# A nanobody against a Mangrovimonas T9SS sorting domain protein

The starting design is a nanobody whose three CDR loops, helped by framework residues, rest on the strands and loops of a T9SS type A sorting domain-containing protein from Mangrovimonas sp. All structures and effects here are computed predictions, and none has been measured.

Target: MKIKCYYQNQELTVSSQNTITAIHIYDLNGKVFYAIEPKKNNLTISLIDFNMASSVYIVKVQTQQGNFYKKFFVDKRFN

Starting nanobody: DVQLQASGGGSVQAGGSLRLSCVASQNISRFAAIGWYRQVPGSQRERVALITLAEIIYAGSVEGRFTISRDNAKNSIYLQMNNLKPEDSAVYYCRAIDIYSYWGQGTQVTVSS

Numbering runs sequentially along each chain, not by an antibody scheme. The binder's Ala32 and Leu53 lie against the target's Tyr34, while its Ala33, Thr52 and Ile57 meet the target's Phe50. The binder's Tyr37, Arg47 and Arg95 make polar contacts with the target's Asp49, and CDR3 extends to the target's Lys40 and Leu43.

Each mutant is built on the best design so far, called the parent. Edits always refer to binder residues.

## The binder's loops and the target's Asp49 region

Problem 1. Are Phe31 to Trp, Glu55 to Ile and Tyr100 to Phe together predicted to compromise binding relative to the parent?

Solution. Yes, severely, and the parent stays. The mutant has no reliable placement on the target. In the parent, Phe31 in CDR1 makes no steady contact, Glu55 in CDR2 hydrogen-bonds to the target's Asn51, and Tyr100 in CDR3 hydrogen-bonds to its Lys40. Ile and Phe lack the polar groups for such bonds, which may contribute, but no edit is tested alone.

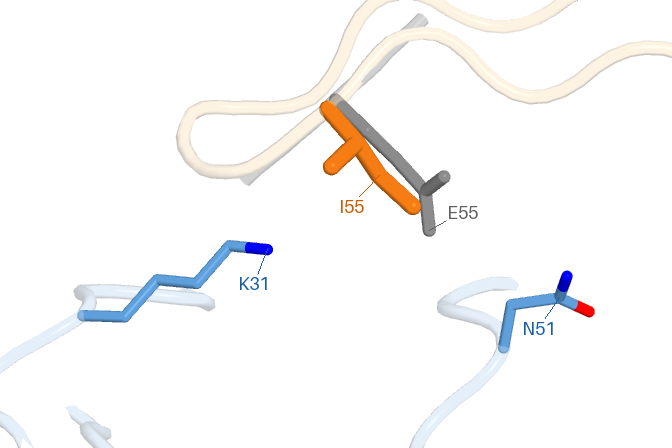
Glu55 to Ile near the target's Lys31 and Asn51, with the old side chain gray, the new one orange and target residues blue. Each close-up shows one of several predicted models, with close polar atoms joined by dashes; the text follows the consensus of the predictions, so the two can differ.

Problem 2. What happens to binding of the target when the binder carries Arg95 to Lys and Asp98 to Ser?

Solution. Predicted binding improves, and this mutant becomes the parent. Both CDR3 positions keep their roles: Lys95 forms the salt bridge with the target's Asp49, and Ser98 the backbone hydrogen bond to its Tyr34. The binder's Ile99 trades the target's Lys40 for Pro38, and its Glu55 loses the bond to Asn51. These contacts do not explain the gain, and neither edit can claim it alone.

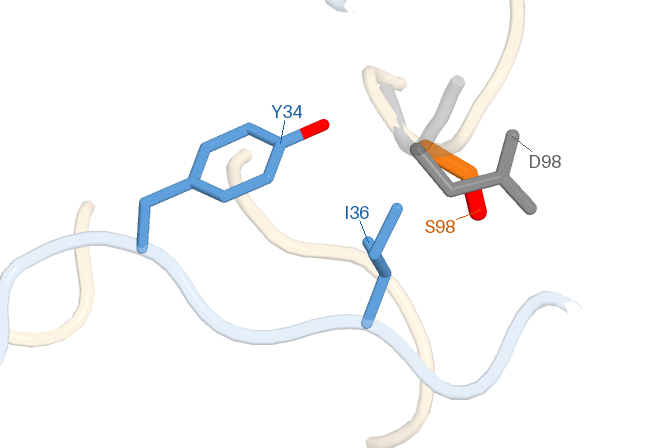
Asp98 to Ser beside the target's Tyr34 and Ile36.

Problem 3. What happens to binding if we go with Ile97 to Arg?

Solution. It is predicted to get much weaker, so the edit is dropped. Ile97 in CDR3 packs against the target's Asp49 and Phe50. Arg forms a salt bridge with Asp49 and a hydrogen bond to the target's Ser46 backbone, but leaves Phe50. The new polar contacts apparently cannot repay the loss of nonpolar packing, perhaps because the binder's Lys95 and Arg47 already supply positive charge here.

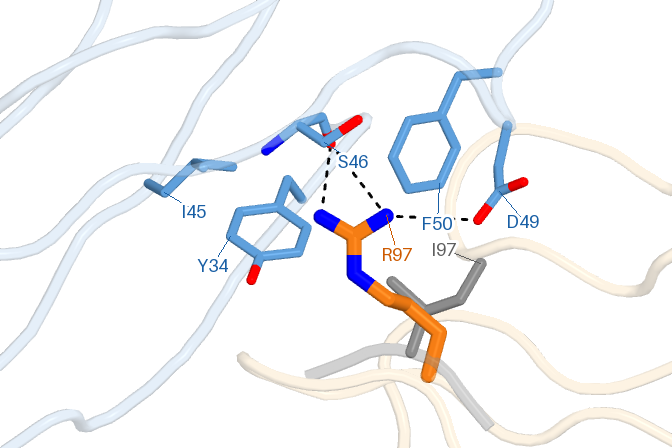
Ile97 to Arg among the target's Tyr34, Ser46, Asp49 and Phe50.

Problem 4. Do Lys95 to Arg, Ser98 to Val and Ile99 to Val help or compromise predicted binding?

Solution. They compromise it badly, and the parent stays. No dependable pose emerges to compare with the parent's contacts at the target's Asp49, Tyr34 and Pro38. Arg95 is accommodated in the starting design, so suspicion falls on the valines, whose branched side chains might constrain CDR3.

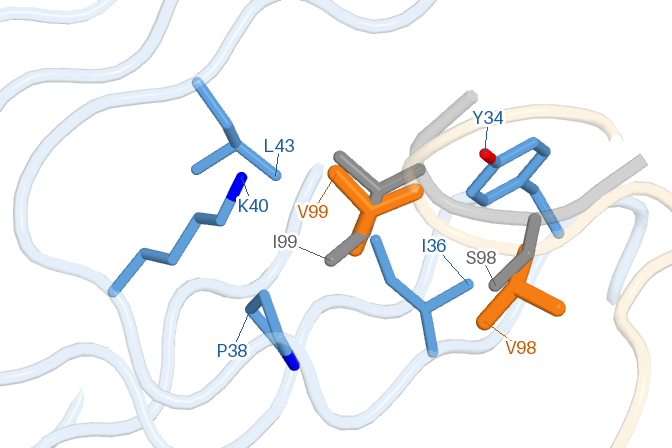
Ile99 to Val and Ser98 to Val near the target's Tyr34, Ile36 and Pro38.

## CDR3 and the target's stretch from Ile36 to Thr44

Problem 5. What happens to binding of the target when the binder carries Ile99 to Trp?

Solution. Binding is predicted to improve, and Trp99 is carried forward. Where Ile touches only the target's Pro38, Trp spreads across its Ile36, Glu37, Pro38, Lys40 and Leu43. The broad ring probably covers nonpolar surface that Ile leaves open, including the hydrocarbon part of Lys40. The gain comes even though the binder's Tyr100 loses its hydrogen bond to that lysine.

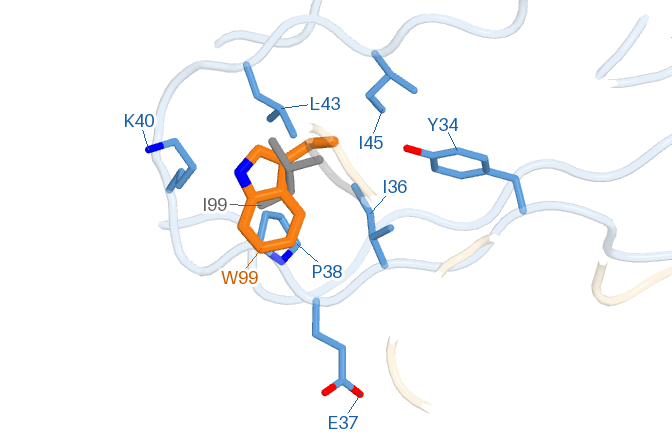
Ile99 to Trp against the target's Ile36, Glu37, Pro38, Lys40 and Leu43.

Problem 6. What happens to binding if we go with Leu53 to Ile, Ile97 to Tyr and Trp99 to His?

Solution. It improves in the prediction, making this mutant the parent. Ile53 in CDR2 keeps the target's Tyr34 and Ala35 and exchanges Phe33 for Val32. Tyr97 gives up the target's Asp49 and packs against both Tyr34 and Phe50, plausibly a good aromatic match. His99 covers less than Trp, retaining the target's Lys40 and Leu43, but its backbone now hydrogen-bonds to that of Thr44. The binder's Glu55 also regains its bond to the target's Asn51. The credit belongs to the edits as a set.

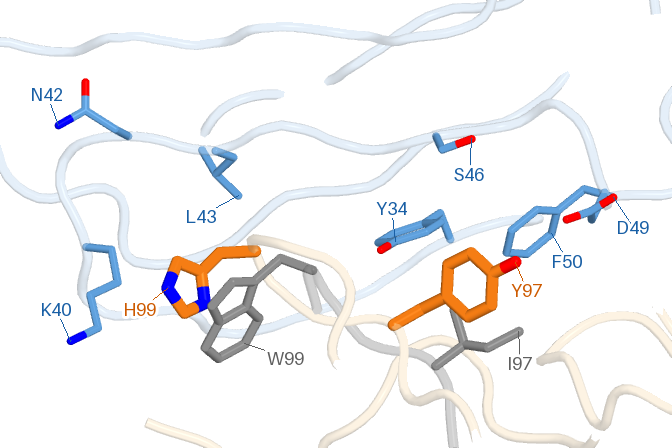
Trp99 to His and Ile97 to Tyr with the target's Tyr34, Lys40, Leu43 and Phe50.

Problem 7. Is His99 to Phe expected to compromise binding relative to the parent?

Solution. Yes, predicted binding weakens, and His99 stays. Phe keeps the packing on the target's Lys40 and Leu43 and the backbone bond with Thr44, and even adds Pro38, so the contacts do not account for the loss. Possibly a ring with a polar nitrogen, as in His or Trp, better suits the neighbourhood of Lys40.

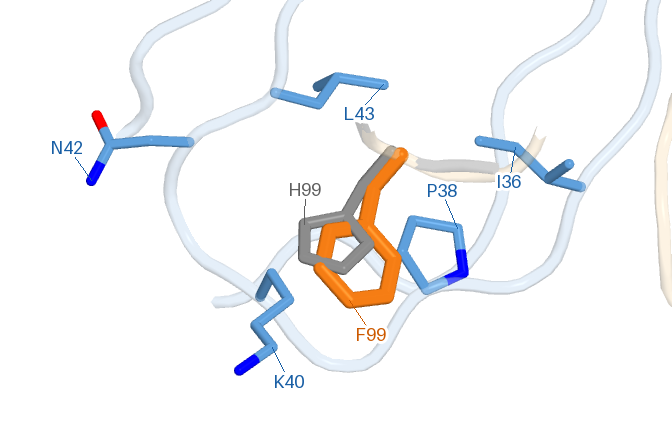
His99 to Phe near the target's Pro38, Lys40 and Leu43.

## The loops around the target's Tyr34

Problem 8. What happens to binding of the target when the binder carries Ala32 to Ser, Lys95 to Ser and Ser101 to Thr?

Solution. Predicted binding deteriorates sharply, with no trustworthy pose, and the edits are discarded. In the parent, Ala32 in CDR1 packs against the target's Tyr34, Lys95 only grazes its Asp49, and Ser101 has no lasting contact. A hydroxyl against Tyr34 or the loss of positive charge near Asp49 could be responsible, but the effects cannot be separated.

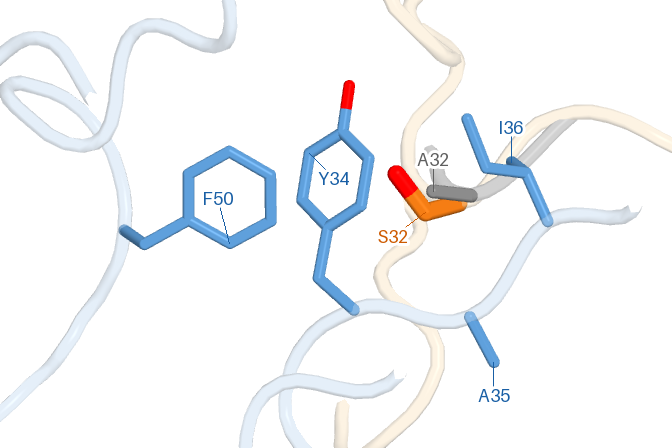
Ala32 to Ser near the target's Tyr34 and Phe50, with the mutant laid onto the parent's pose.

Problem 9. What happens to binding if we go with Ala32 to Trp?

Solution. It is predicted to get far weaker, so Ala32 stays. This edit alone leaves the binder without a convincing pose. Alanine's methyl group sits against the target's Tyr34, and the likely reading is a snug site with no room for a large ring.

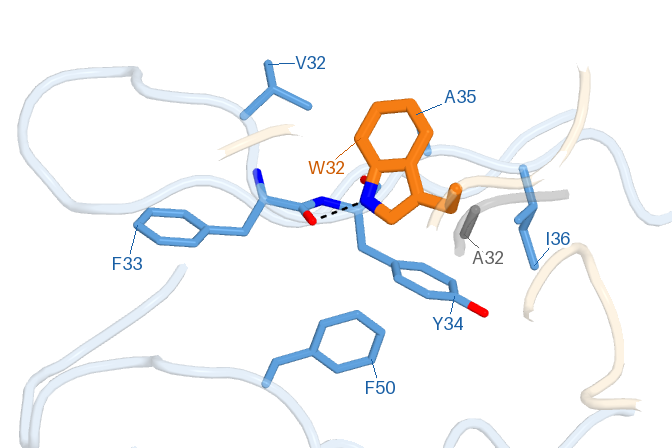
Ala32 to Trp beside the target's Phe33, Tyr34 and Ala35.

Problem 10. Do Ile53 to Asn and Tyr100 to Trp help or compromise predicted binding?

Solution. They compromise it heavily, and the parent stays. Ile53 packs against the target's Val32, Tyr34 and Ala35, whereas Asn holds no steady contact, as might be expected of a polar amide facing a largely nonpolar patch. Trp100 keeps Tyr100's contact with the target's Thr44 but loses Leu43. Either edit may contribute.

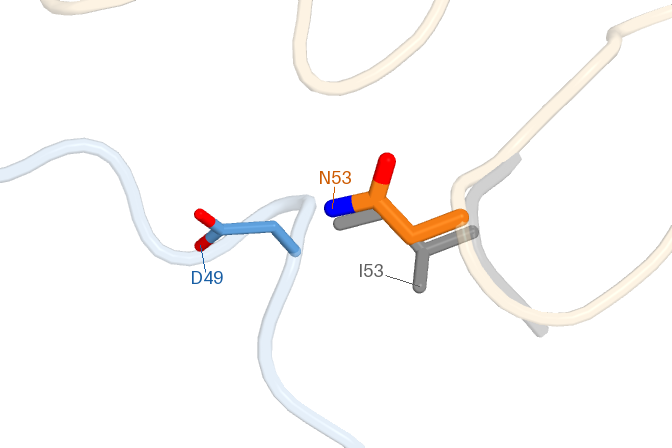
Ile53 to Asn with the target's Asp49, the parent laid onto the mutant's pose.

Problem 11. What happens to binding of the target when the binder carries Tyr97 to Ile, His99 to Val and Tyr100 to Asn?

Solution. Predicted binding deteriorates greatly, and none of these edits is kept. Ile97 holds the target's Phe50 but swaps Tyr34 for Asp49. Val99 touches the target's Pro38 and Lys40, losing Leu43 and the backbone bond with Thr44, while Asn100 drops away from Leu43 and Thr44. Removing these rings together seems to strip CDR3 of much of its packing.

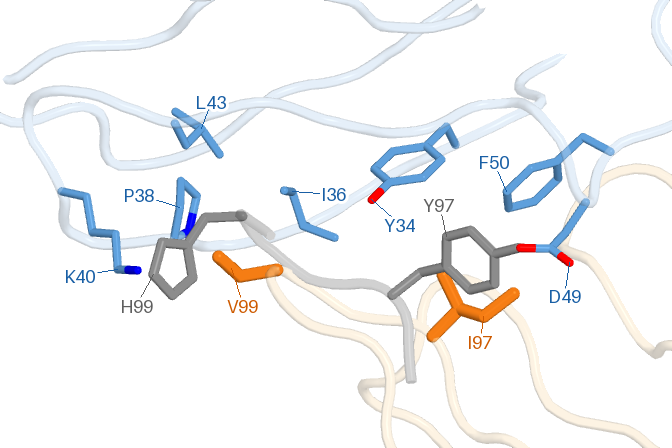
His99 to Val and Tyr97 to Ile near the target's Tyr34, Lys40, Leu43 and Phe50.

Problem 12. What happens to binding if we go with Ile53 to Val?

Solution. Nothing much: predicted binding is roughly unchanged, and the parent keeps Ile53. Val still meets the target's Val32 and touches Phe33 in place of Tyr34 and Ala35. This patch appears to accept a branched nonpolar side chain without demanding an exact fit.

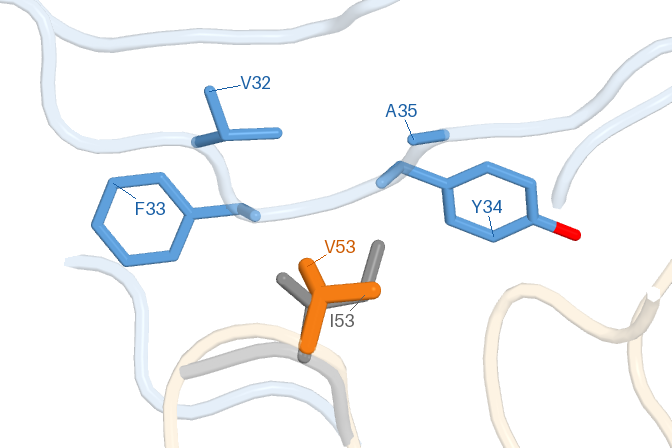
Ile53 to Val against the target's Val32, Phe33, Tyr34 and Ala35.

## CDR1 and CDR3 around the target's Phe50

Problem 13. Are Phe31 to Pro, Ala32 to Phe and Tyr97 to Arg predicted to compromise binding relative to the parent?

Solution. Yes, drastically, and the parent stays. The mutant cannot be placed with confidence. Phe31 only brushes the target's Ile36, though Pro could reshape CDR1. Phe32 puts bulk against the target's Tyr34, and Arg97 replaces the ring that meets Tyr34 and Phe50. Both resemble earlier unfavorable edits, but neither is isolated here.

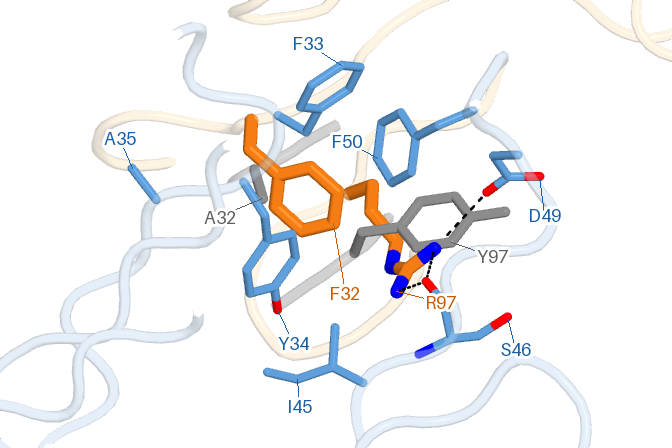
Tyr97 to Arg and Ala32 to Phe around the target's Tyr34, Asp49 and Phe50.

Problem 14. What happens to binding of the target when the binder carries Tyr97 to Leu?

Solution. Binding is predicted to deteriorate steeply, so Tyr97 stays. Like Ile, Leu packs against the target's Asp49 and Phe50 and misses Tyr34. The binder's Glu55 loses the target's Asn51, and its His99 loses the backbone bond with Thr44. A restored salt bridge from the binder's Lys95 to Asp49 does not compensate. This single edit suggests that being nonpolar is not enough, and that Tyr's reach to both target rings helps seat the wider interface.

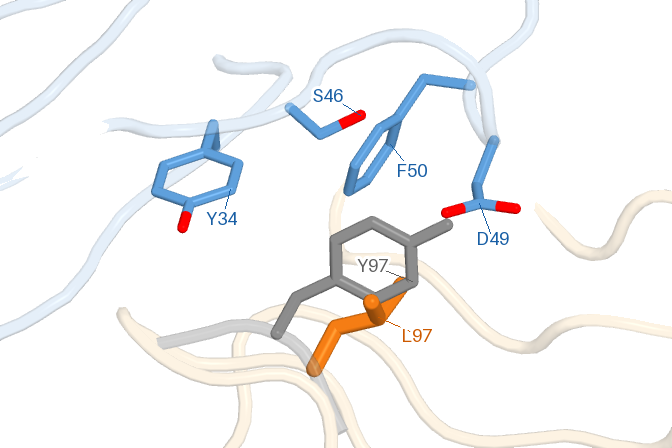
Tyr97 to Leu near the target's Tyr34, Asp49 and Phe50.

Problem 15. What happens to binding if we go with Ala32 to Met and Ala33 to Phe?

Solution. It gets much weaker in the prediction, no credible pose is found, and the parent stays. These CDR1 alanines lie against the target's Tyr34 and Phe50, respectively. Larger side chains probably hold the surfaces apart, although position 33 is not tested alone.

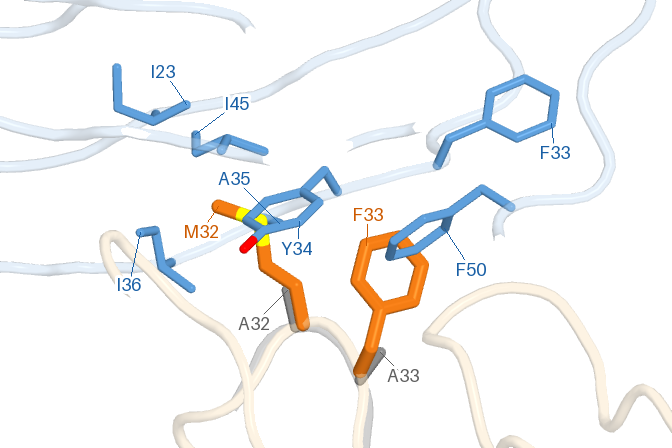
Ala33 to Phe and Ala32 to Met near the target's Tyr34 and Phe50, with the mutant laid onto the parent's pose.

Problem 16. Do Ser98 to Asp and His99 to Ile help or compromise predicted binding?

Solution. They compromise it greatly, and the parent stays. Both edits restore starting residues. Asp98 keeps the backbone bond to the target's Tyr34, and Ile99 still packs against its Lys40 and Leu43, but the backbone bond with Thr44 disappears. The binder's Ile57 also leaves the target's Phe50, while its Lys95 regains the salt bridge with Asp49. The Ser and His pair may position CDR3 better.

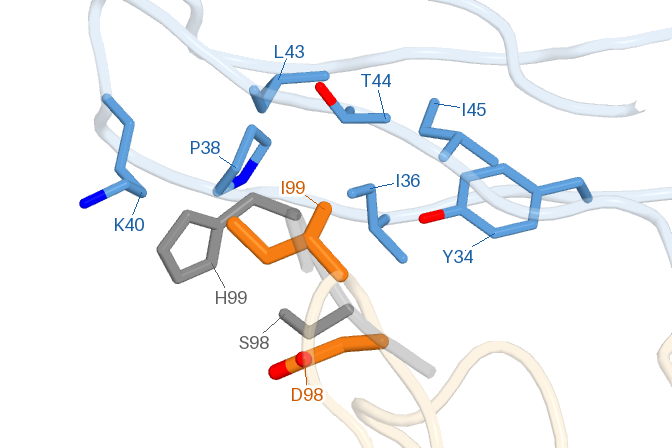
His99 to Ile and Ser98 to Asp beside the target's Tyr34, Lys40, Leu43 and Thr44.

## The resulting interface

The best design is the mutant from Problem 6, with a confidently modelled interface and far better predicted binding than the start. Overall it carries Leu53 to Ile, Arg95 to Lys, Ile97 to Tyr, Asp98 to Ser and Ile99 to His.

Final nanobody: DVQLQASGGGSVQAGGSLRLSCVASQNISRFAAIGWYRQVPGSQRERVALITIAEIIYAGSVEGRFTISRDNAKNSIYLQMNNLKPEDSAVYYCKAYSHYSYWGQGTQVTVSS

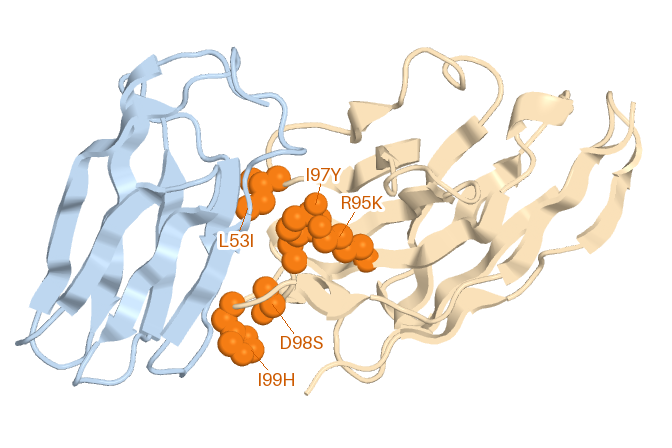
The whole final complex, with the target pale blue, the binder pale orange and side chains that differ from the start as orange spheres.

The predictions favor a binder built around the target's Tyr34 and Phe50, with Tyr at binder position 97 touching both, Ala at 32 and 33, and a branched nonpolar residue such as Ile or Val at 53. Along the target's Lys40, Leu43 and Thr44, they favor His at binder position 99, where Phe does worse and Trp beats Ile in an earlier parent. Ser98 and Tyr100 complete this CDR3 arrangement, though neither is tested alone. The binder's Tyr37 and Arg47 provide hydrogen bonds to the target's Asp49, and its Glu55 provides one to Asn51.

The predictions argue against bulk at binder position 32, against Arg or Leu at 97 and, less certainly, against a polar residue at 53. They also warn against chasing a salt bridge to the target's Asp49 at the expense of aromatic packing, since several mutants gain one and still fare far worse.